# Fitting a Minibinder to a Tail Assembly Chaperone

A phenylalanine on a strand of our target, a tail assembly chaperone, offers its ring to an incoming binder. Nearby lie methionines and helices that mix greasy and charged side chains.

Here is the target: MDFNAKYNSRAAAEAGAPMQILDPITGEPIMDGDKPCRVIVRGVASKSMQAKLRAKQKAAMMSKKAKGDDEEDEARVMEDVHMQLIEGAAPFVVGFENVERDGKPATVDDVEWFLDLTFPEMGVKEDKDGNTITDKDGSPVFEMKNSPFARQIGEFAGKQANFLGNAKSG

And here is our starting binder, 85 residues long: EEEEEEEEEILALLRRAEDPLVIFVLLIKAVLRSDDDDSEGFYRIFSDVFDRLDDFYFIVFFFFFARYYGDDDVEELYFRYRRRR

A model of the two together, with the target as the first chain:
Amino acid sequence: MDFNAKYNSRAAAEAGAPMQILDPITGEPIMDGDKPCRVIVRGVASKSMQAKLRAKQKAAMMSKKAKGDDEEDEARVMEDVHMQLIEGAAPFVVGFENVERDGKPATVDDVEWFLDLTFPEMGVKEDKDGNTITDKDGSPVFEMKNSPFARQIGEFAGKQANFLGNAKSG
Amino acid sequence: EEEEEEEEEILALLRRAEDPLVIFVLLIKAVLRSDDDDSEGFYRIFSDVFDRLDDFYFIVFFFFFARYYGDDDVEELYFRYRRRR
């Protein structure tokens, strides 16, 4: 068994692996006819990504923000979540397969456009009659109502198994 | 005082949340609603959910946290994350 080929997770993470794009609502694979639509994703263990993440940390510390409180707190929370997911996921994308923007193959310059297509939607669990499902304390149970593309990419990049042995589908 | 009650409500929700993105949303909400100086509350919250966050969400939350808290607080959060390993 060649351990470098199978277990060198840092080198494999640096090369990137294809991620099958899933429909944000249904979870079904997004296809162009018989061709799967994919994103090529670099893993968190890659050396170049570690350098980029440290640079982003330093930039964040230099751009301090004031906290705001108002009637739009929940909308601001989800907007910030969306922007944080995009900002966090974008550096991991190194390419696309069978993804087009306005009839042209998408490139890394289109990453933020691609990630902005799906906004995270959180809501309460409901039963089949539309009634809120609550926990034992009577509090609502929260769930995500979709799987935004930034979530799919970030979770893929964070799982070392996706990059071992020329990453499996998934 | 009211800040502490909101913190306890967020902690209760975090203990019950299973979806990592829901957890991430709750952590973002906690930062936006807490006092700028209350980093100790976040270290407690973080230790309760630490094993349920994927590395991606920790990394993204870390950048978000760094926008609102001082350099010493950010270094402490990173130190605690590293010790989890």

Nothing here is measured: the structures are computed, and the effect of each change is inferred from a model's assessment of the interface. We compare each candidate with the template, the best design so far. Substitutions are always in the binder.

## 1. L21A, D54N, R67Y

Consider L21A, D54N and R67Y. Predicted affinity is about the same, so the template stays.

In helix 2, the small A21 no longer reaches target L85. N54 removes a negative charge near target E155, while Y67 trades a salt bridge with target E87 for packing on K58 and M61. Gains and losses may cancel.

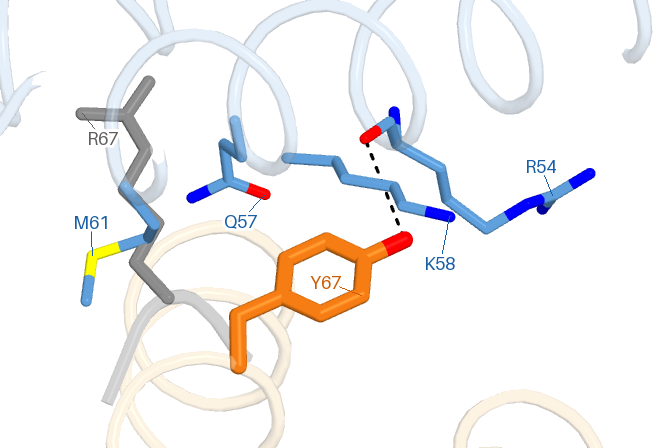
R67Y near target Q57, K58 and M61, with the old binder laid onto the new pose (old side chain gray, new orange, target blue). Dashes in these pictures mark polar contacts in a single prediction; a bond that most other predictions lack is treated as absent in the text.

## 2. L13Q, R16N, V60A

Once L13Q, R16N and V60A are made, the binder is predicted to grip more tightly. This becomes our template.

In helix 1, Q13 still rests on target F142. Position 16 swaps its salt bridge with target D135 for a hydrogen bond, and also engages V141 and the backbone of P140. The binder's A60 draws back from target Q84. A short amide may suit the target's loop, though we cannot separate the three effects.

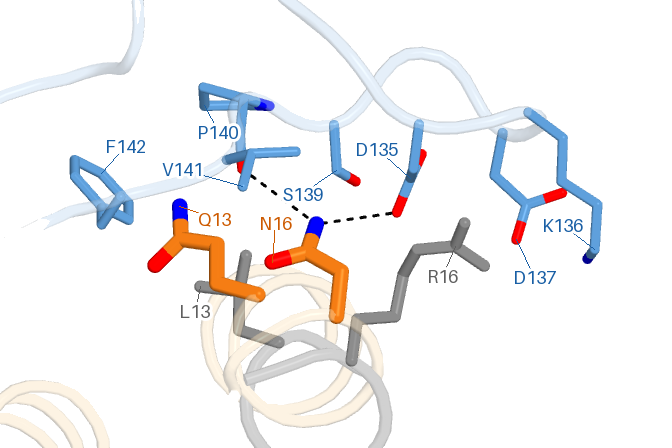
R16N and L13Q beside target D135, P140, V141 and F142.

## 3. Q13W, V22D, A60N

Modelled with the target, the Q13W, V22D, A60N candidate seems a far weaker binder.

The binder's V22 lay against target M122, F142, E143 and M144. Aspartate brings a charge into this largely greasy patch, close to the negative E143. That probably outweighs N60's new hydrogen bonds to target Q84. W13 simply keeps the contact with target F142.

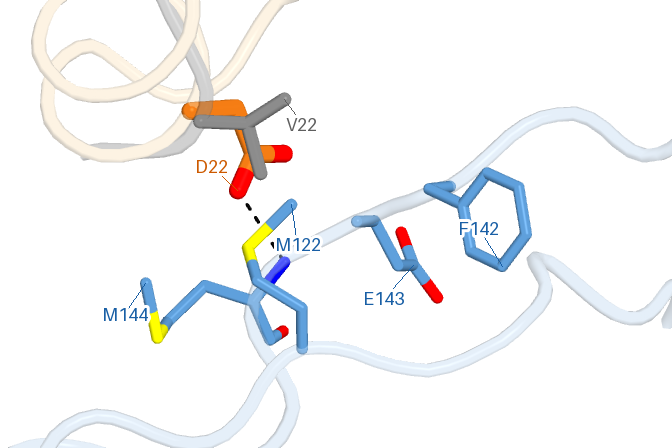
V22D among target M122, F142, E143 and M144.

## 4. F24L, F56H, E75I

Take F24L, F56H and E75I. Predicted affinity falls sharply.

In helix 4, F56 covered target L85, G88 and A89. The more polar histidine leaves them and hydrogen-bonds to the backbone of target G154. L24 loses target V81 and Q84, while I75 gains Q57 and M61. Uncovering a hydrophobic surface is the likely cost.

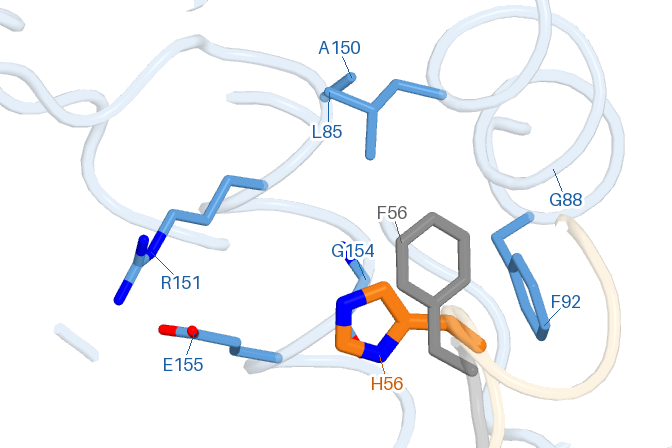
F56H near target L85, G88, G154 and E155.

## 5. R33K, F64I, R67Q

With R33K, F64I and R67Q in place, we expect a looser grip.

K33 scarcely reaches target E72, I64 loses target D80, and the neutral Q67 gives up the salt bridge to target E87. These losses may add up, although candidate 1 shed that bridge at no net cost.

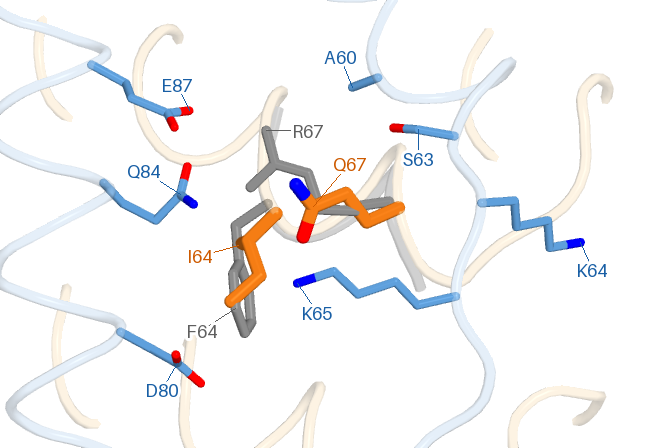
R67Q and F64I near target K65, D80, Q84 and E87.

## 6. Y57W, F63G, F64H

The Y57W, F63G, F64H candidate appears much weaker in the model.

W57 loses the tyrosine's hydrogen bond to target E155. G63 has no side chain to cover target L53, K56 and Q57, and H64 only grazes target Q84. Glycine may also loosen helix 4. The binder shifts position, so blame is hard to assign.

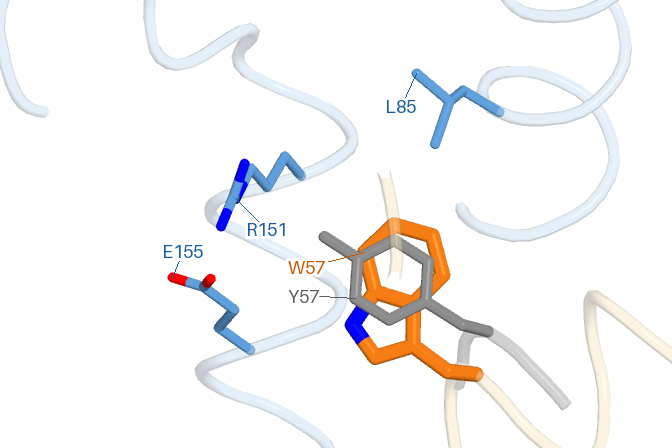
Y57W beside target L85, R151 and E155.

## 7. F24L, R33K, S34F

Consider F24L, R33K and S34F. Predicted affinity hardly moves, and we keep the template.

L24 again retains only target L85, but K33 now forms a salt bridge with target E72. Position 34 bonds to target K67 through its backbone, which phenylalanine preserves. Since F24L is tolerated here, F56H becomes the stronger suspect in candidate 4.

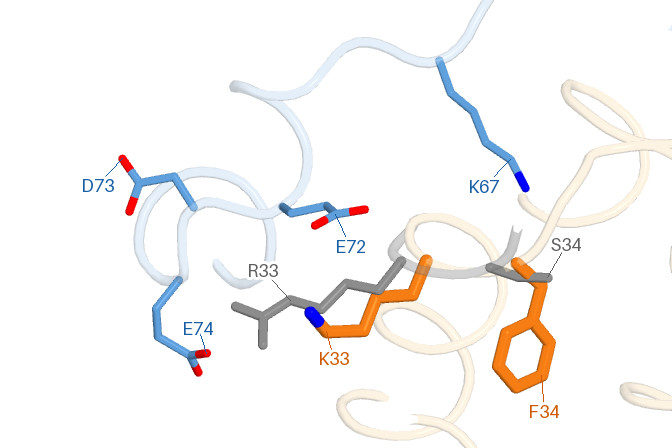
R33K and S34F near target K67, E72 and E74.

## 8. D19E, L21F, Y57F

Once D19E, L21F and Y57F are made, the predicted grip loosens.

E19 abandons the loop's salt bridge with target R151, and F57 lacks the hydroxyl that bonded to target E155. F21 finds new hydrophobic partners, including target M78 and M122, but that apparently does not repay the lost polar pairings.

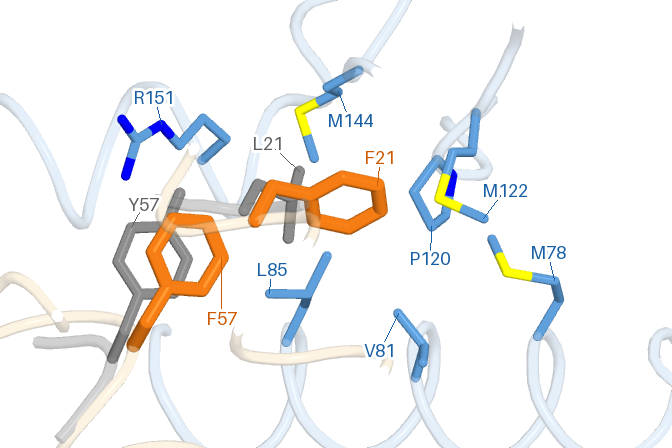
L21F and Y57F among target M78, L85, M122, M144 and R151.

## 9. N16W, V22D, Y57Q

The N16W, V22D, Y57Q candidate comes out far weaker in the prediction.

The model cannot place it reliably, so we have no new contacts to read. We can only suspect trouble from bulk at the target's D135 loop, charge beside target E143, and the loss of a ring on target L85.

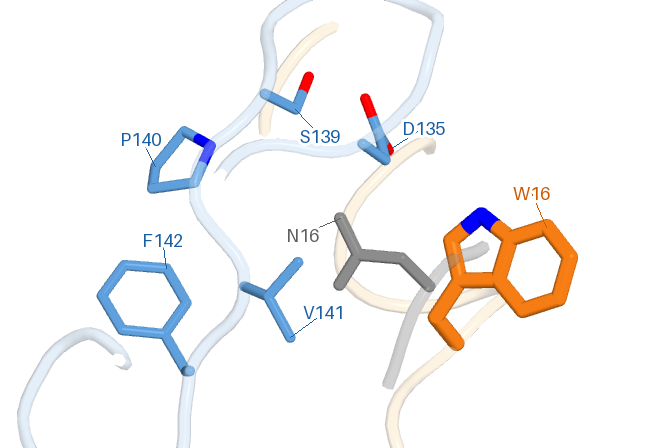
N16W near target D135, P140 and V141, with the variant laid onto the earlier design's pose.

## 10. N16S, F64M, Y69I

Now take N16S, F64M and Y69I. Computed affinity is lowered.

S16 still touches target D135 but loses the asparagine's hydrogen bonds. M64, like isoleucine before it, keeps target Q84 and loses D80, suggesting that a broad ring spans this helix better. Position 69 stays at the margin.

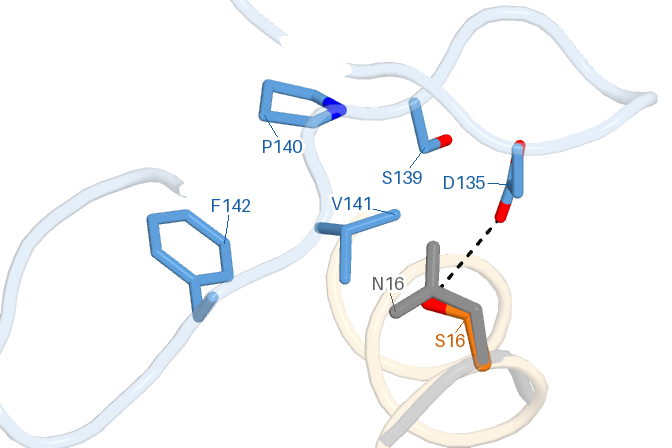
N16S beside target D135, P140 and V141.

## 11. A12S, V25I, K29V

After A12S, V25I and K29V, the binder is expected to hold more loosely.

S12 remains peripheral, and I25 adds target M144 to its hydrophobic neighbours. V29, short and uncharged, loses the salt bridge to target E74 and most of its contact with V77. That is the likeliest cause.

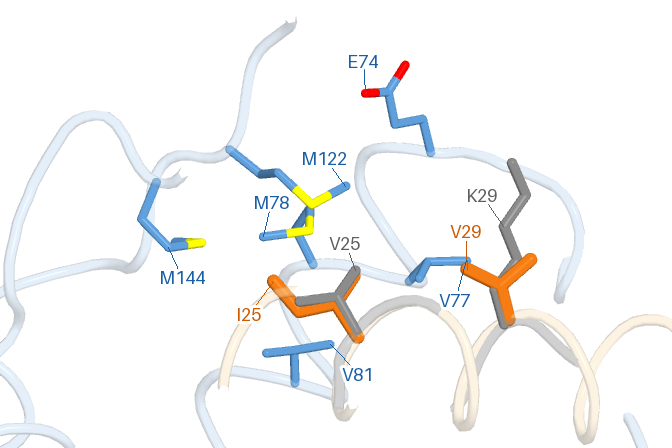
V25I and K29V near target E74, V77, M78, M122 and M144.

## 12. L32I, I59L, A66M

In the modelled complex, the L32I, I59L, A66M candidate seems to bind much as the template does, and is not carried forward.

I32 adds target D80, L59 adds target F92, and M66 reaches target Q57 and M61. Notice that more contact need not improve a prediction.

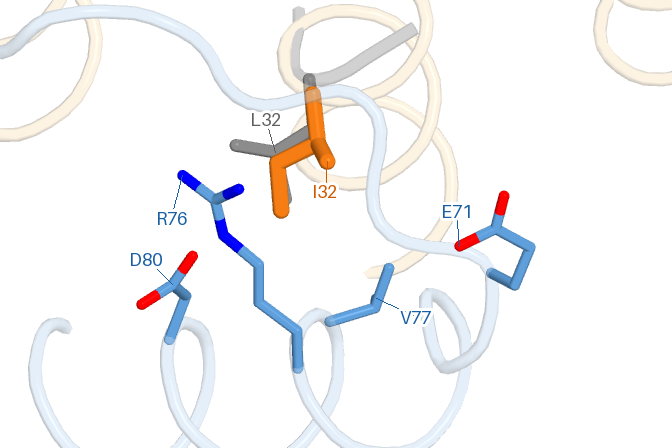
L32I beside target V77 and D80.

## 13. K29E, A66V, Y69D

Consider K29E, A66V and Y69D. Predicted affinity drops.

E29 turns an attraction to target E74 into a like-charge encounter. V66 settles against target A60 and M61, and D69 pairs with target K67, apparently without compensating. Both candidates lacking the binder's K29 point to a preference for positive charge there.

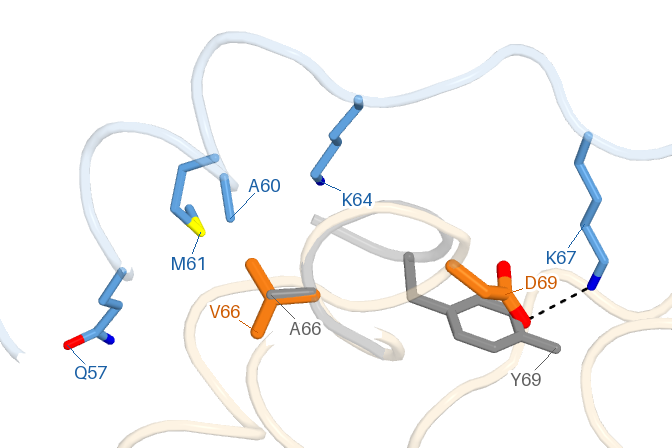
A66V and Y69D near target A60, M61 and K67.

## 14. N16D, L32I, E75T

Once N16D, L32I and E75T are made, the predicted grip is about as tight, so the template stands.

I32 again reaches target D80, and T75 stays peripheral. D16 loses the asparagine's hydrogen bonds and sits near the like-charged target D135. The contacts do not explain this tolerance, which cautions us against crediting N16 alone for candidate 2.

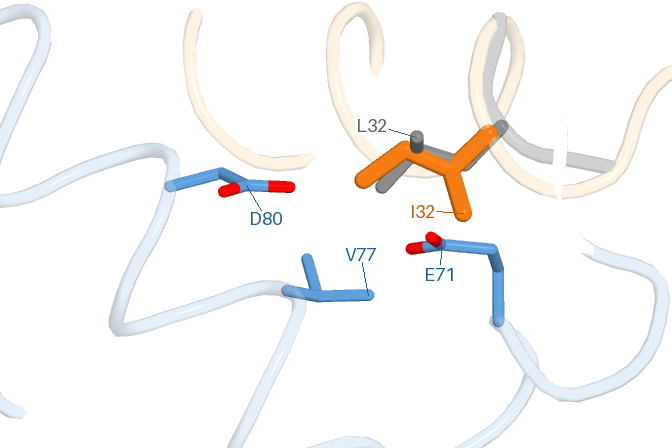
L32I near target E71, V77 and D80.

## 15. D35K, F63N, D71A

Modelled with the target, the D35K, F63N, D71A candidate seems a stronger binder. It becomes the template.

N63 leaves target L53, K56 and Q57 and rests on target A60. In helix 5, A71 now packs against target M61, a sensible partner for a methyl group. K35 has no lasting contact. Shedding bulk and a charge may let this edge seat better, but no substitution is tested alone.

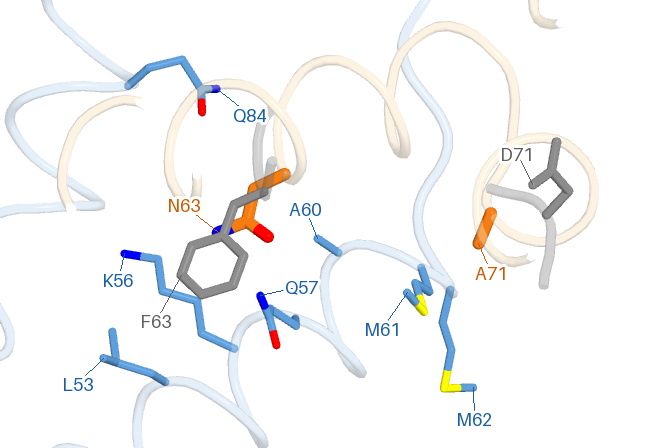
F63N and D71A near target L53, Q57, A60 and M61.

## 16. R33F, N63F, E75G

Take R33F, N63F and E75G. Against the new template, predicted affinity is lowered.

F33 replaces this template's salt bridge to target E74 with packing on E72 and V77, a questionable trade on an acidic stretch. F63 returns to target L53 and K56, the binder's R67 loses its bridge to target E87, and G75 may destabilize helix 5.

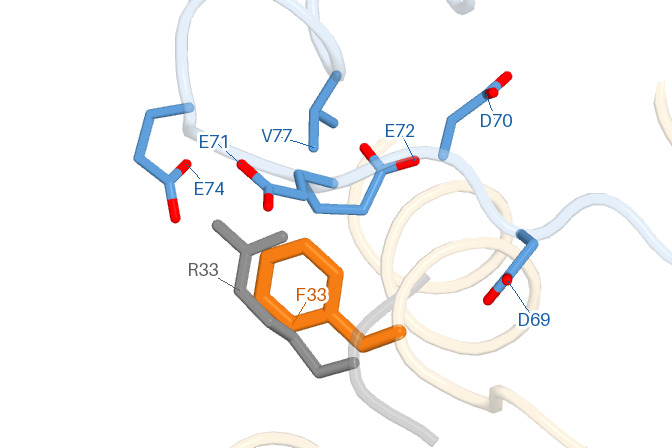
R33F near target E72, E74 and V77.

## 17. E6I, V22A, N63Y

With E6I, V22A and N63Y, the modelled grip is looser.

I6 makes no lasting contact. A22 is too short to reach target M122 and F142. Y63 packs on target L53, K56 and Q57 and bonds to the L53 backbone, yet a ring here again accompanies a decline. Either of these last two substitutions could be responsible.

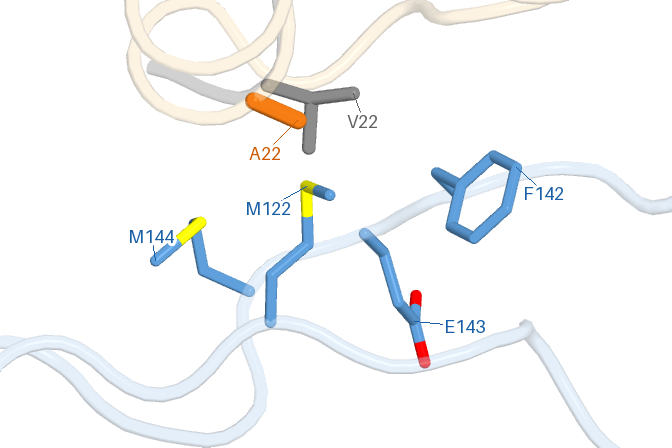
V22A beside target M122, F142, E143 and M144.

## What the target asks of a binder

Our best design is candidate 15, carrying L13Q, R16N, D35K, V60A, F63N and D71A: EEEEEEEEEILAQLRNAEDPLVIFVLLIKAVLRSKDDDSEGFYRIFSDVFDRLDDFYFIAFFNFFARYYGADDVEELYFRYRRRR

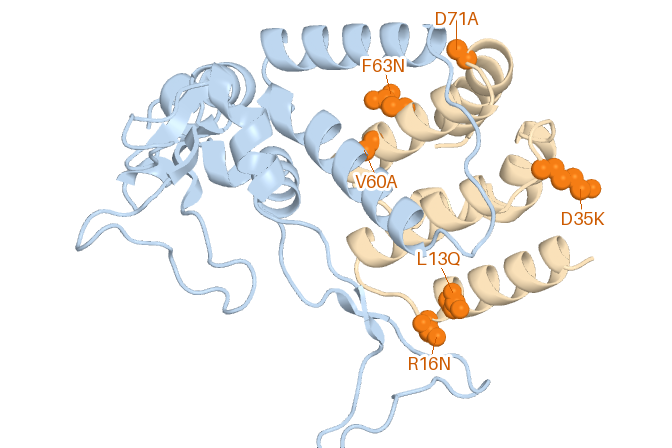
The final complex, with the target pale blue, the binder pale orange and side chains that differ from the start as orange spheres.

Its modelled interface is confident, and its predicted binding is far stronger than the starting design's. Because substitutions come in threes, our lessons about single positions remain inferences.

The predictions favor a hydrophobic centre. Binder L21, V22, F24 and V25 cover the surface formed by target M78, V81, L85, M122, F142 and M144, with leucine apparently acceptable at 24. Helix 4 does best with aromatics: F56 over target L85 and G88, Y57 with its hydroxyl on target E155, and F64 across target D80 and Q84.

Around that centre, they favor complementary charges, with binder D19 facing target R151 and binder K29 and R33 facing target E74. The improved designs also have modest side chains at the edges: Q13 on target F142, N16 at the target's D135 loop, alanine at binder position 60, and N63 and A71 against target A60 and M61.

The predictions advise against charging or shrinking binder position 22, removing the positive charge at 29, replacing the aromatics at 56, 57 and 64, or putting a ring back at 63. Extra packing at the rim, by itself, brings no predicted reward.